Editing a nanobody against AP complex subunit sigma

The target, AP complex subunit sigma: MQFMLLFSRQGKLRLQKWYVPLSDKEKKKITRELVQTMLAQKPKMCSFLEWCDLKIVYKRYASLYFCCAIEDQDNELITLEIIHRYVELLDKYFGSVSNSSIVF

The starting binder, a nanobody: QVQLVESGGGLVQAGGSLRLSCAASGSVSRIPRMGWYRQAPGKQREVVATSLSDGTIDYADSVKGRFTISRDNDKNTVDLQMNNLKPEDTADYYCRALALLKSSRLRAYWGQGTQVTVSS

In silico complex, binder last:
Amino acid sequence: MQFMLLFSRQGKLRLQKWYVPLSDKEKKKITRELVQTMLAQKPKMCSFLEWCDLKIVYKRYASLYFCCAIEDQDNELITLEIIHRYVELLDKYFGSVSNSSIVF
Amino acid sequence: QVQLVESGGGLVQAGGSLRLSCAASGSVSRIPRMGWYRQAPGKQREVVATSLSDGTIDYADSVKGRFTISRDNDKNTVDLQMNNLKPEDTADYYCRALALLKSSRLRAYWGQGTQVTVSS
Repeated sequence: MQFMLLFSRQGKLRLQKWYVPLSDKEKKKITRELVQTMLAQKPKMCSFLEWCDLKIVYKRYASLYFCCAIEDQDNELITLEIIHRYVELLDKYFGSVSNSSIVF
Repeated sequence: QVQLVESGGGLVQAGGSLRLSCAASGSVSRIPRMGWYRQAPGKQREVVATSLSDGTIDYADSVKGRFTISRDNDKNTVDLQMNNLKPEDTADYYCRALALLKSSRLRAYWGQGTQVTVSS
């Protein structure tokens, strides 16, 4: 796994976790481009996307997108399970990820 | 564009050693991640070792203690020292880089591969 992002349907970043050593400027540019790409998709509810030779696994909740950039050998279904578990933890601490309104 | 070129593969007897080398070239700002992958005939490609540009290293369980990854950030090279080789290490070995381009885009690149054959 290379990074995880949580952002609103309006494109506001709520949470980010990075597993690659990037500067803050680099993270901001990558985040902006990926968020723009994902929000420009037609509403097909795809759980998978190829972006810049990265595999993006994502889940759409009520008003939020949770996405992970993974490597080619990583399992997409296991990644979705990780996303579900992370959302459960966020709901436990912050009350409602699936209902939108989480501010970090 | 970024190109990855592997070298150092070959035929070796069990218990032997090989050193693989990979060099990255092209229009790259820096490379946050470089690593080695392998694919044996009829099997899925698997990660062998990963080196991050901050010095973080990770190994597959099957190679820990036998393989050592090393990296030169100035030359954009990554090497894999393989010791105590076993027949099950026989595979095509691929270099992979996650490169940050001058446009600040993050892109993954693969090398062409180098064959390692370990005879019993």

Residues are numbered sequentially along each chain, not by an antibody scheme. None of these binders has been made or assayed, so every structure and outcome is a computed prediction.

The site has roughly three parts. At the target's Pro21 and Leu22 loop, binder Pro32, Leu52 and Asp54 gather around the proline, while binder Arg30 hydrogen bonds to its backbone and forms a salt bridge with target Glu26. The binder's CDR3 loop runs along the target helix bearing Glu26, Lys29 and Ile30, then passes target Cys52, Asp53 and Leu54. Finally, target Glu71, Asp72 and Gln73 make an acidic, polar patch that meets binder Arg33, Tyr37, Arg96 and Trp110.

Each candidate is built on and compared with the best design so far, called the template. At first this is the starting binder.

Relative to the template, Asp54Glu + Leu100Tyr is predicted to disfavor complex formation. Binder Asp54 originally rests on target Pro21, and binder Leu100 on target Glu26. Both replacements are larger, so crowding is possible, but the candidate has no reliable modeled pose in which to check this.

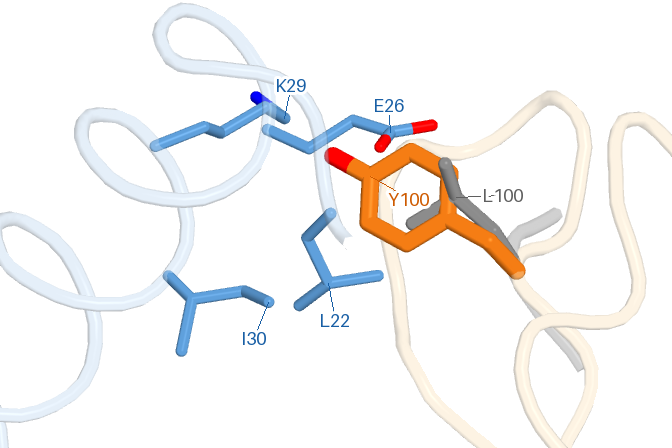
Leu100Tyr near target Leu22, Glu26, Lys29 and Ile30, with the old side chain gray, the new one orange and target residues blue. Here and below, any dashes link polar atoms that lie close in one sampled model; the text goes by what most predictions agree on, which may be fewer bonds.

Next comes Arg30Asn + Arg105Trp, and predicted affinity worsens. In the template, binder Arg30 pairs with target Glu26 and binder Arg105 with target Glu33. The new contacts are uncertain, but neither neutral replacement can form a salt bridge, which plausibly reduces attraction to these acidic residues.

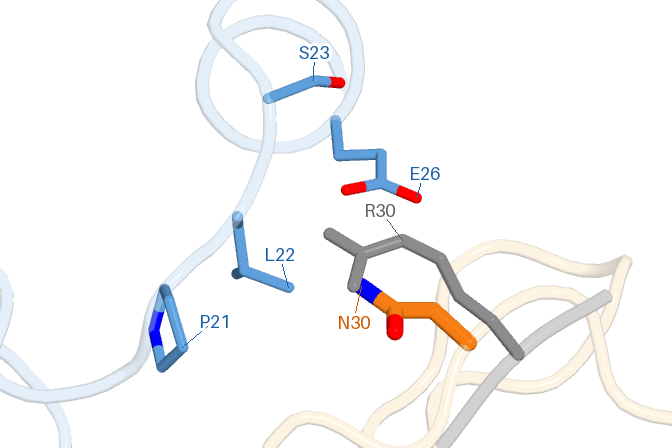
Arg30Asn beside target Pro21, Leu22, Ser23 and Glu26.

When Arg33Tyr + Ala108Asn is modeled, the complex is destabilized. Tyrosine gives up the charge that pairs binder Arg33 with target Glu71, and asparagine adds bulk where binder Ala108 lies against target Asp53. Either could matter, and the candidate cannot be placed with confidence.

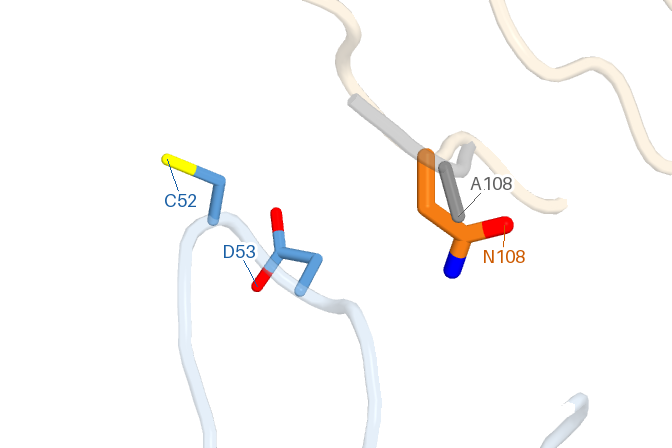
Ala108Asn laid onto the template's pose, near target Cys52 and Asp53.

If Ser53Asp is engineered into the binder, the target is expected to find it a looser partner. Binder Ser53 only grazes target Pro21, and the aspartate's placement is unresolved, so contacts do not explain the result. Extra negative charge next to binder Asp54 may unsettle the CDR2 loop.

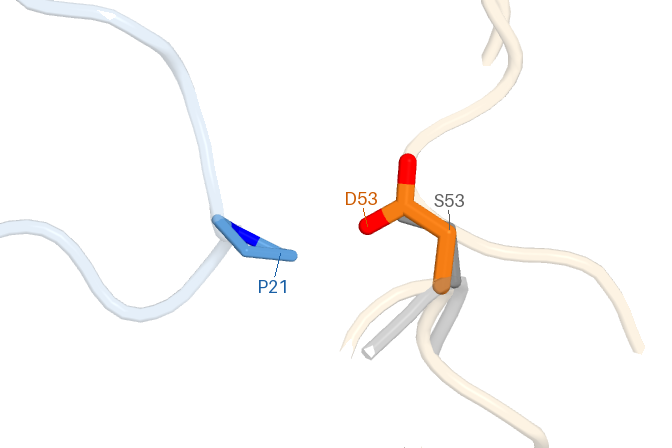
Ser53Asp beside target Pro21.

With Asp54Thr + Leu98Ile in place, the binder is predicted to underperform the template. Binder Asp54 normally touches target Pro21, while binder Leu98 brushes target Gln2, Val20 and Leu54. Both new side chains branch close to the backbone and could alter its shape, though no dependable pose supports that inference.

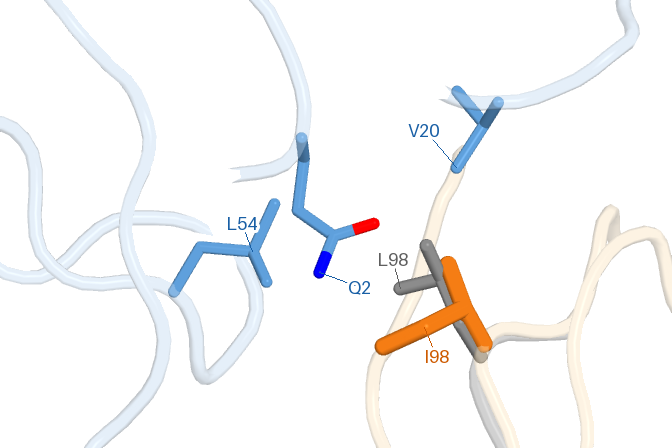
Leu98Ile among target Gln2, Val20 and Leu54.

For Asp54Phe + Ser104Asn, computed binding is lower. A large aromatic ring replaces the short acid against target Pro21, and an amide replaces the hydroxyl near target Lys29. Where they settle is unclear, and their effects cannot be separated.

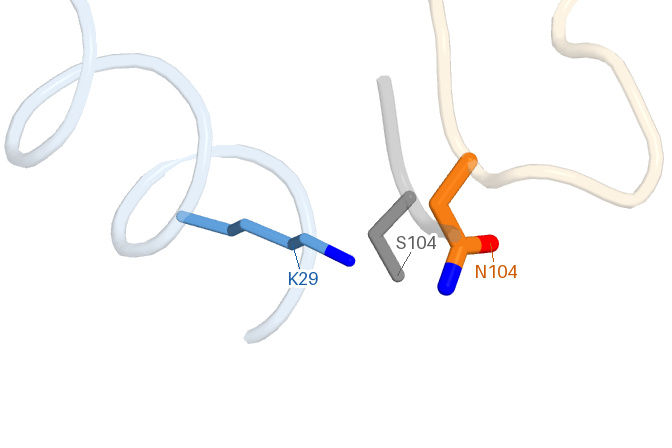
Ser104Asn beside target Lys29.

Compared with the template, Arg30Asn + Pro32Met seems to disfavor the modeled complex. Asparagine lacks the reach and charge with which binder Arg30 engages target Pro21 and Glu26. Methionine puts a flexible chain in place of a rigid ring seated on target Pro21 and Leu22. Either might loosen CDR1, but no convincing arrangement emerges.

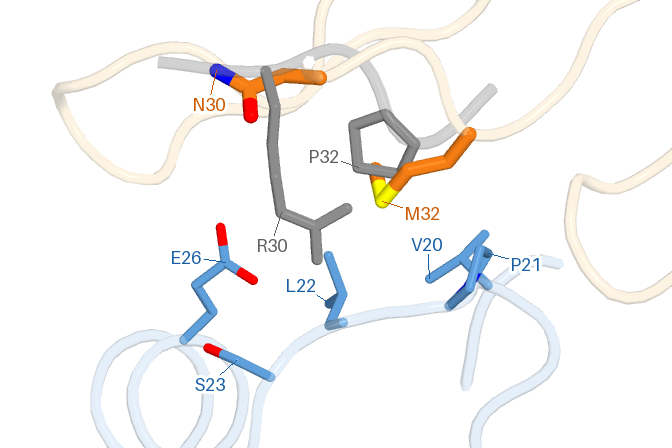
Arg30Asn + Pro32Met near target Val20, Pro21, Leu22, Ser23 and Glu26.

The next candidate carries Leu52Ala + Arg96Gln, and its predicted affinity falls. Alanine shortens a side chain that covers target Pro21, while glutamine cannot keep binder Arg96's salt bridges to target Glu71 and Asp72. Without a trustworthy pose, the cause stays open. The starting binder remains the template.

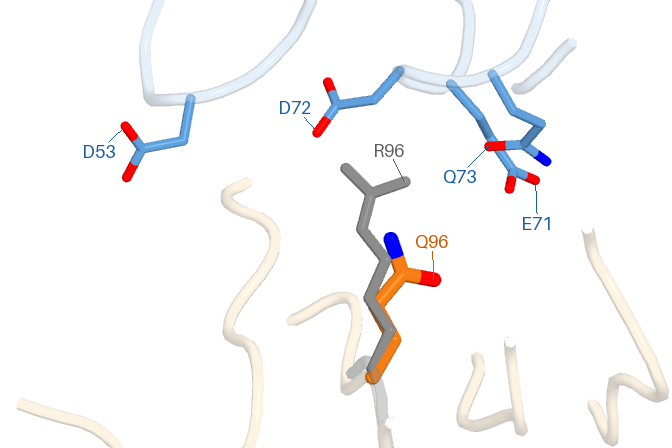
Arg96Gln laid onto the template's pose, near target Asp53, Glu71, Asp72 and Gln73.

When Arg33Lys + Ser104Ile is modeled, the complex is stabilized. Binder Lys33 preserves the salt bridge to target Glu71. Where binder Ser104 touches only target Lys29, isoleucine lies against both Glu26 and Lys29. Charged residues have hydrocarbon stems, so they can offer a useful surface to a nonpolar side chain. That is a plausible source of the gain, although neither edit is tested alone. This candidate becomes the template.

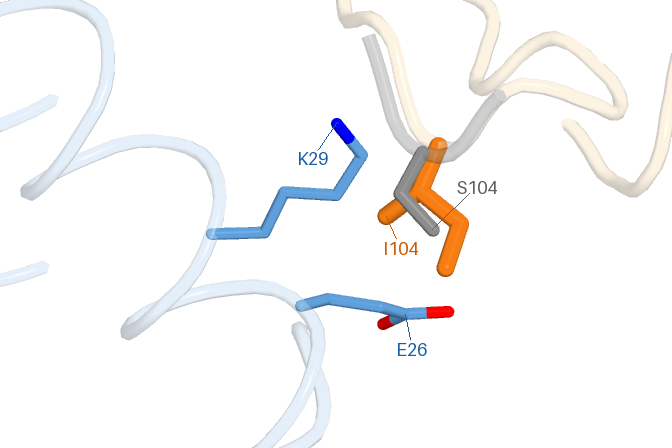
Ser104Ile beside target Glu26 and Lys29.

If Leu98Pro is introduced, the target is predicted to find the binder a far looser partner. In the current template, binder Leu98 nestles against target Gln2 and Val20. Proline has less reach, restricts the backbone and lacks an amide hydrogen, so it may both remove packing and distort the base of CDR3. Its own contacts cannot be assigned reliably.

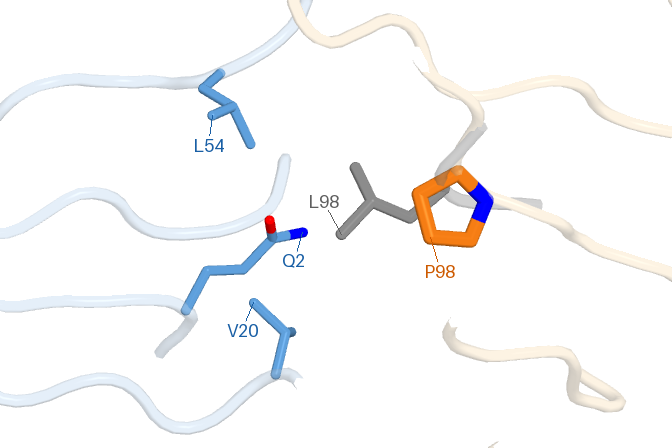
Leu98Pro among target Gln2, Val20 and Leu54.

With Arg96Leu in place, the binder falls short of the template in predicted binding. Binder Arg96 forms a salt bridge with target Glu71, whereas leucine finds no lasting contact. Binder Arg45 now touches target Gln73, but this apparently does not compensate for taking a polar partner away from the carboxylate.

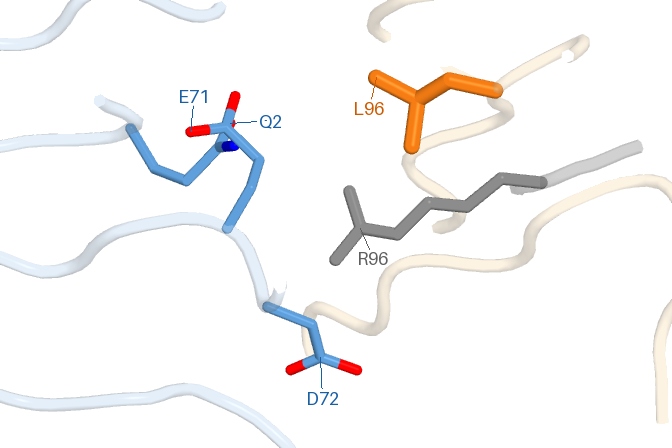
Arg96Leu near target Gln2, Glu71 and Asp72.

For Arg107Lys, computed binding is about steady. Lysine keeps the arginine's salt bridge with target Asp53 and also leans against that residue. Exchanging one positive side chain for another shows that either is tolerated, but not whether the charge is useful. The template is unchanged.

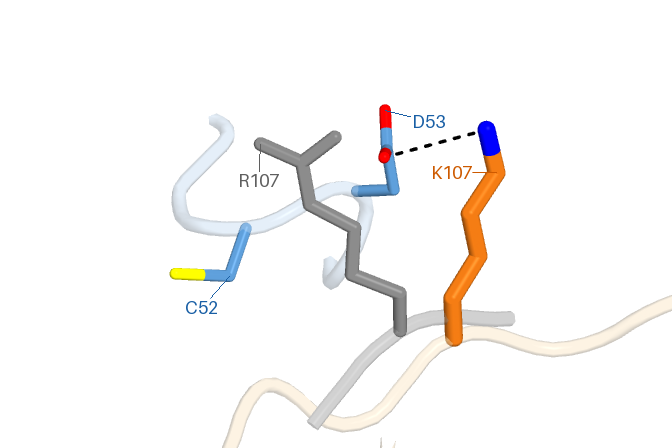
Arg107Lys beside target Cys52 and Asp53.

Relative to the template, Arg96His is predicted to favor complex formation. The salt bridge to target Glu71 becomes a hydrogen bond from histidine. Elsewhere, binder Tyr37 gains a hydrogen bond to target Gln73, the backbone of binder Ser103 bonds to target Lys29, and binder Ile104 reaches target Ile30. A compact ring may let the surfaces settle together while still satisfying Glu71, as leucine cannot. Glutamine is also polar, but its earlier result is entangled with Leu52Ala. Arg96His joins the template.

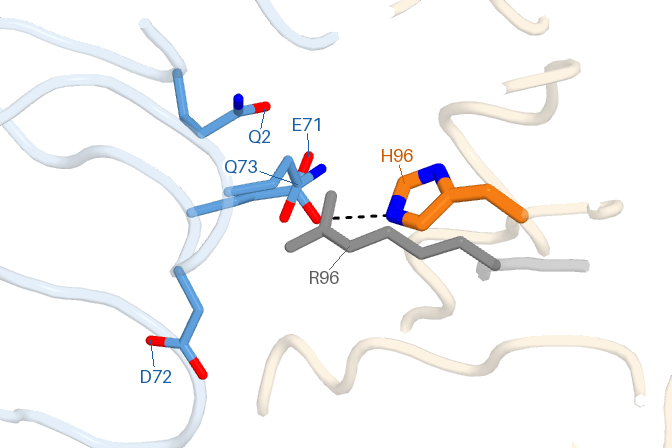
Arg96His near target Gln2, Glu71, Asp72 and Gln73.

The next edit is Lys102Pro, and predicted affinity is roughly maintained. Neither residue holds a persistent contact with the target, although the contact with target Ile30 passes from binder Ile104 to Leu106. Proline appears acceptable at this uninvolved point of CDR3, in contrast to position 98. The edit is not carried forward.

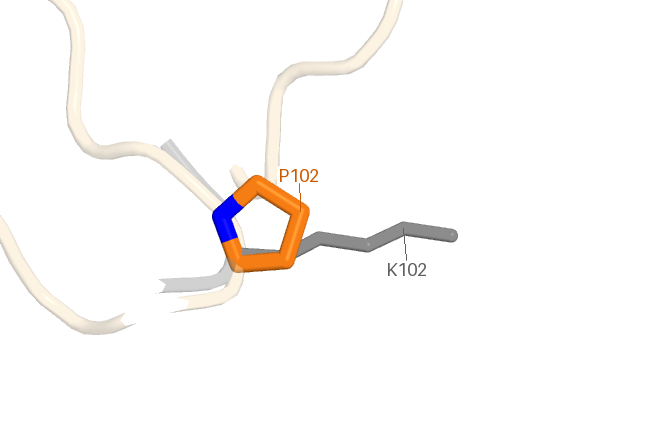
Lys102Pro, with no target residue close enough to be drawn.

When Arg30Tyr is modeled, the stability of the complex is essentially unaffected. Tyrosine keeps the hydrogen bond to the backbone of target Pro21 and lays its ring against target Pro21 and Leu22. The salt bridge to target Glu26 goes, as does the bond from binder Ser103 to target Lys29. New packing seems to offset these losses. The template retains Arg30.

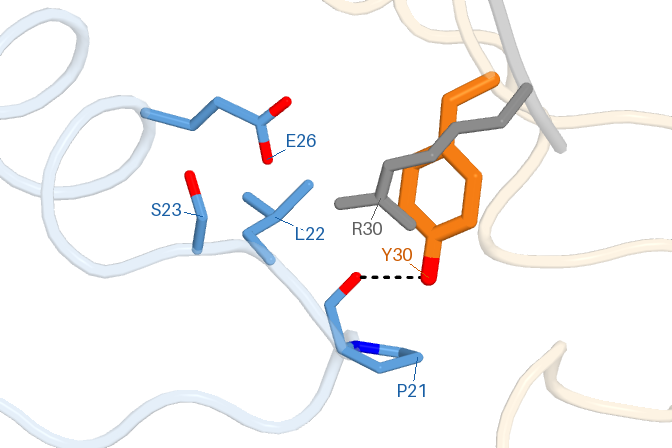
Arg30Tyr beside target Pro21, Leu22, Ser23 and Glu26.

If Arg30Ser is built in, the binder is expected to be a looser partner. Serine merely skims target Glu26, keeping neither the salt bridge nor the bond to target Pro21. Binder Ser103 also lets go of target Lys29, and binder Ile104 of target Glu26 and Ile30. Taken with tyrosine and the two asparagine candidates, this suggests that reach and hydrogen bonding matter more here than charge.

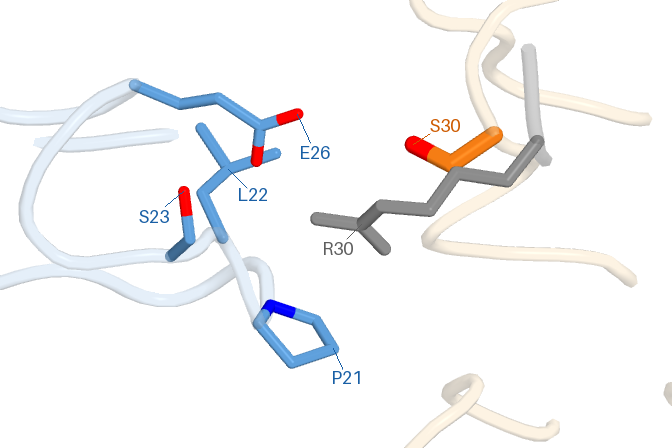
Arg30Ser beside target Pro21, Leu22, Ser23 and Glu26.

With Arg107Ala in place, the binder is predicted to outperform the template. Binder Arg107 presses against target Asp53 and forms a salt bridge with it, while alanine hardly reaches it, so the contacts do not explain the gain. Perhaps the ion pair fails to repay the cost of desolvating and ordering a long charged chain, a cost lysine would share. Arg107Ala enters the template.

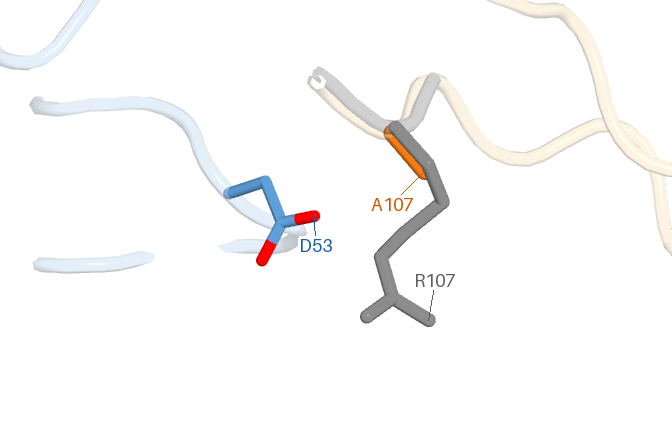
Arg107Ala beside target Asp53.

For Leu106Asp, computed binding is much lower. Binder Leu106 makes a hydrophobic contact with target Leu54, and the candidate has no credible pose of its own. A carboxylate here would sit among nonpolar groups and near target Asp53, so both charge burial and repulsion are likely penalties.

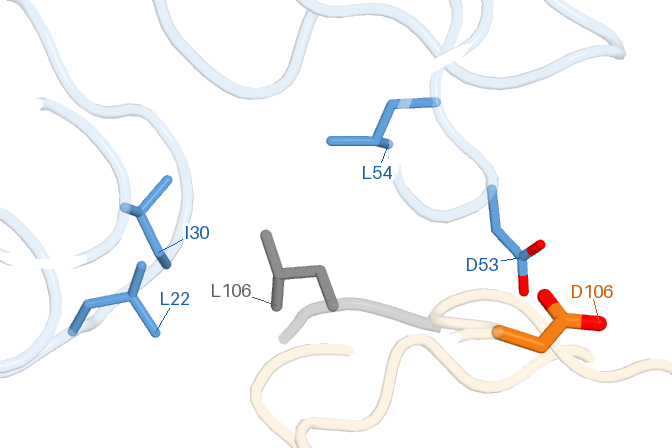
Leu106Asp laid onto the template's pose, near target Leu22, Ile30, Asp53 and Leu54.

Against the template, Ala108Asn is predicted to strongly disfavor complex formation. The binder's backbone hydrogen bond to target Asp53 survives, and asparagine adds a bond to that residue's backbone. Binder Leu98, Leu106 and Ala107 even gain packing with target Val20, Leu22 and Asp53, respectively. However, binder His96 and Leu98 lose their hold on target Glu71, and binder Tyr37 loses its hydrogen bond to target Gln73. The larger side chain may shift the binder away from this polar patch, trading valuable contacts for lesser ones. The template stays as it is.

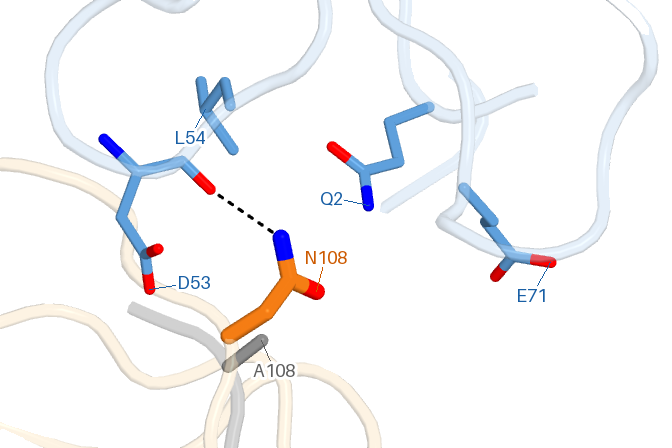
Ala108Asn near target Gln2, Asp53, Leu54 and Glu71.

The best design overall carries Arg33Lys + Arg96His + Ser104Ile + Arg107Ala. It is predicted to bind far better than the starting binder, with moderate confidence in the modeled interface.

Its sequence: QVQLVESGGGLVQAGGSLRLSCAASGSVSRIPKMGWYRQAPGKQREVVATSLSDGTIDYADSVKGRFTISRDNDKNTVDLQMNNLKPEDTADYYCHALALLKSIRLAAYWGQGTQVTVSS

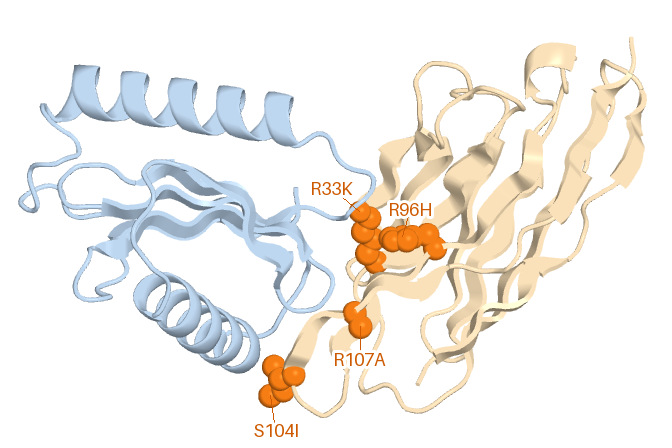
The whole final complex, with the target pale blue, the binder pale orange and the side chains that differ from the start as orange spheres.

At target Glu71 and Gln73, the predictions favor well-fitted polar partners: a positive side chain at binder position 33, histidine in preference to arginine or leucine at 96, and a hydrogen bond from binder Tyr37. At target Pro21, they favor a long hydrogen bond donor, arginine or tyrosine, at binder position 30. Binder Pro32, Leu52 and Asp54 supply the surrounding packing, though they are edited only in pairs with other positions and their individual needs remain uncertain.

Along CDR3, the predictions favor nonpolar side chains: Leu98 near target Gln2, Leu106 against target Leu54, and Ile104 across the target helix, whose benefit is seen only together with binder Lys33. Beside target Asp53 they favor small residues, with alanine at binder positions 107 and 108. The binder choices to avoid are a short side chain at 30, aspartate at 53 and, above all, proline at 98, aspartate at 106 and asparagine at 108. In these models, an extra salt bridge or hydrogen bond at target Asp53 counts for less than the fit of the interface as a whole.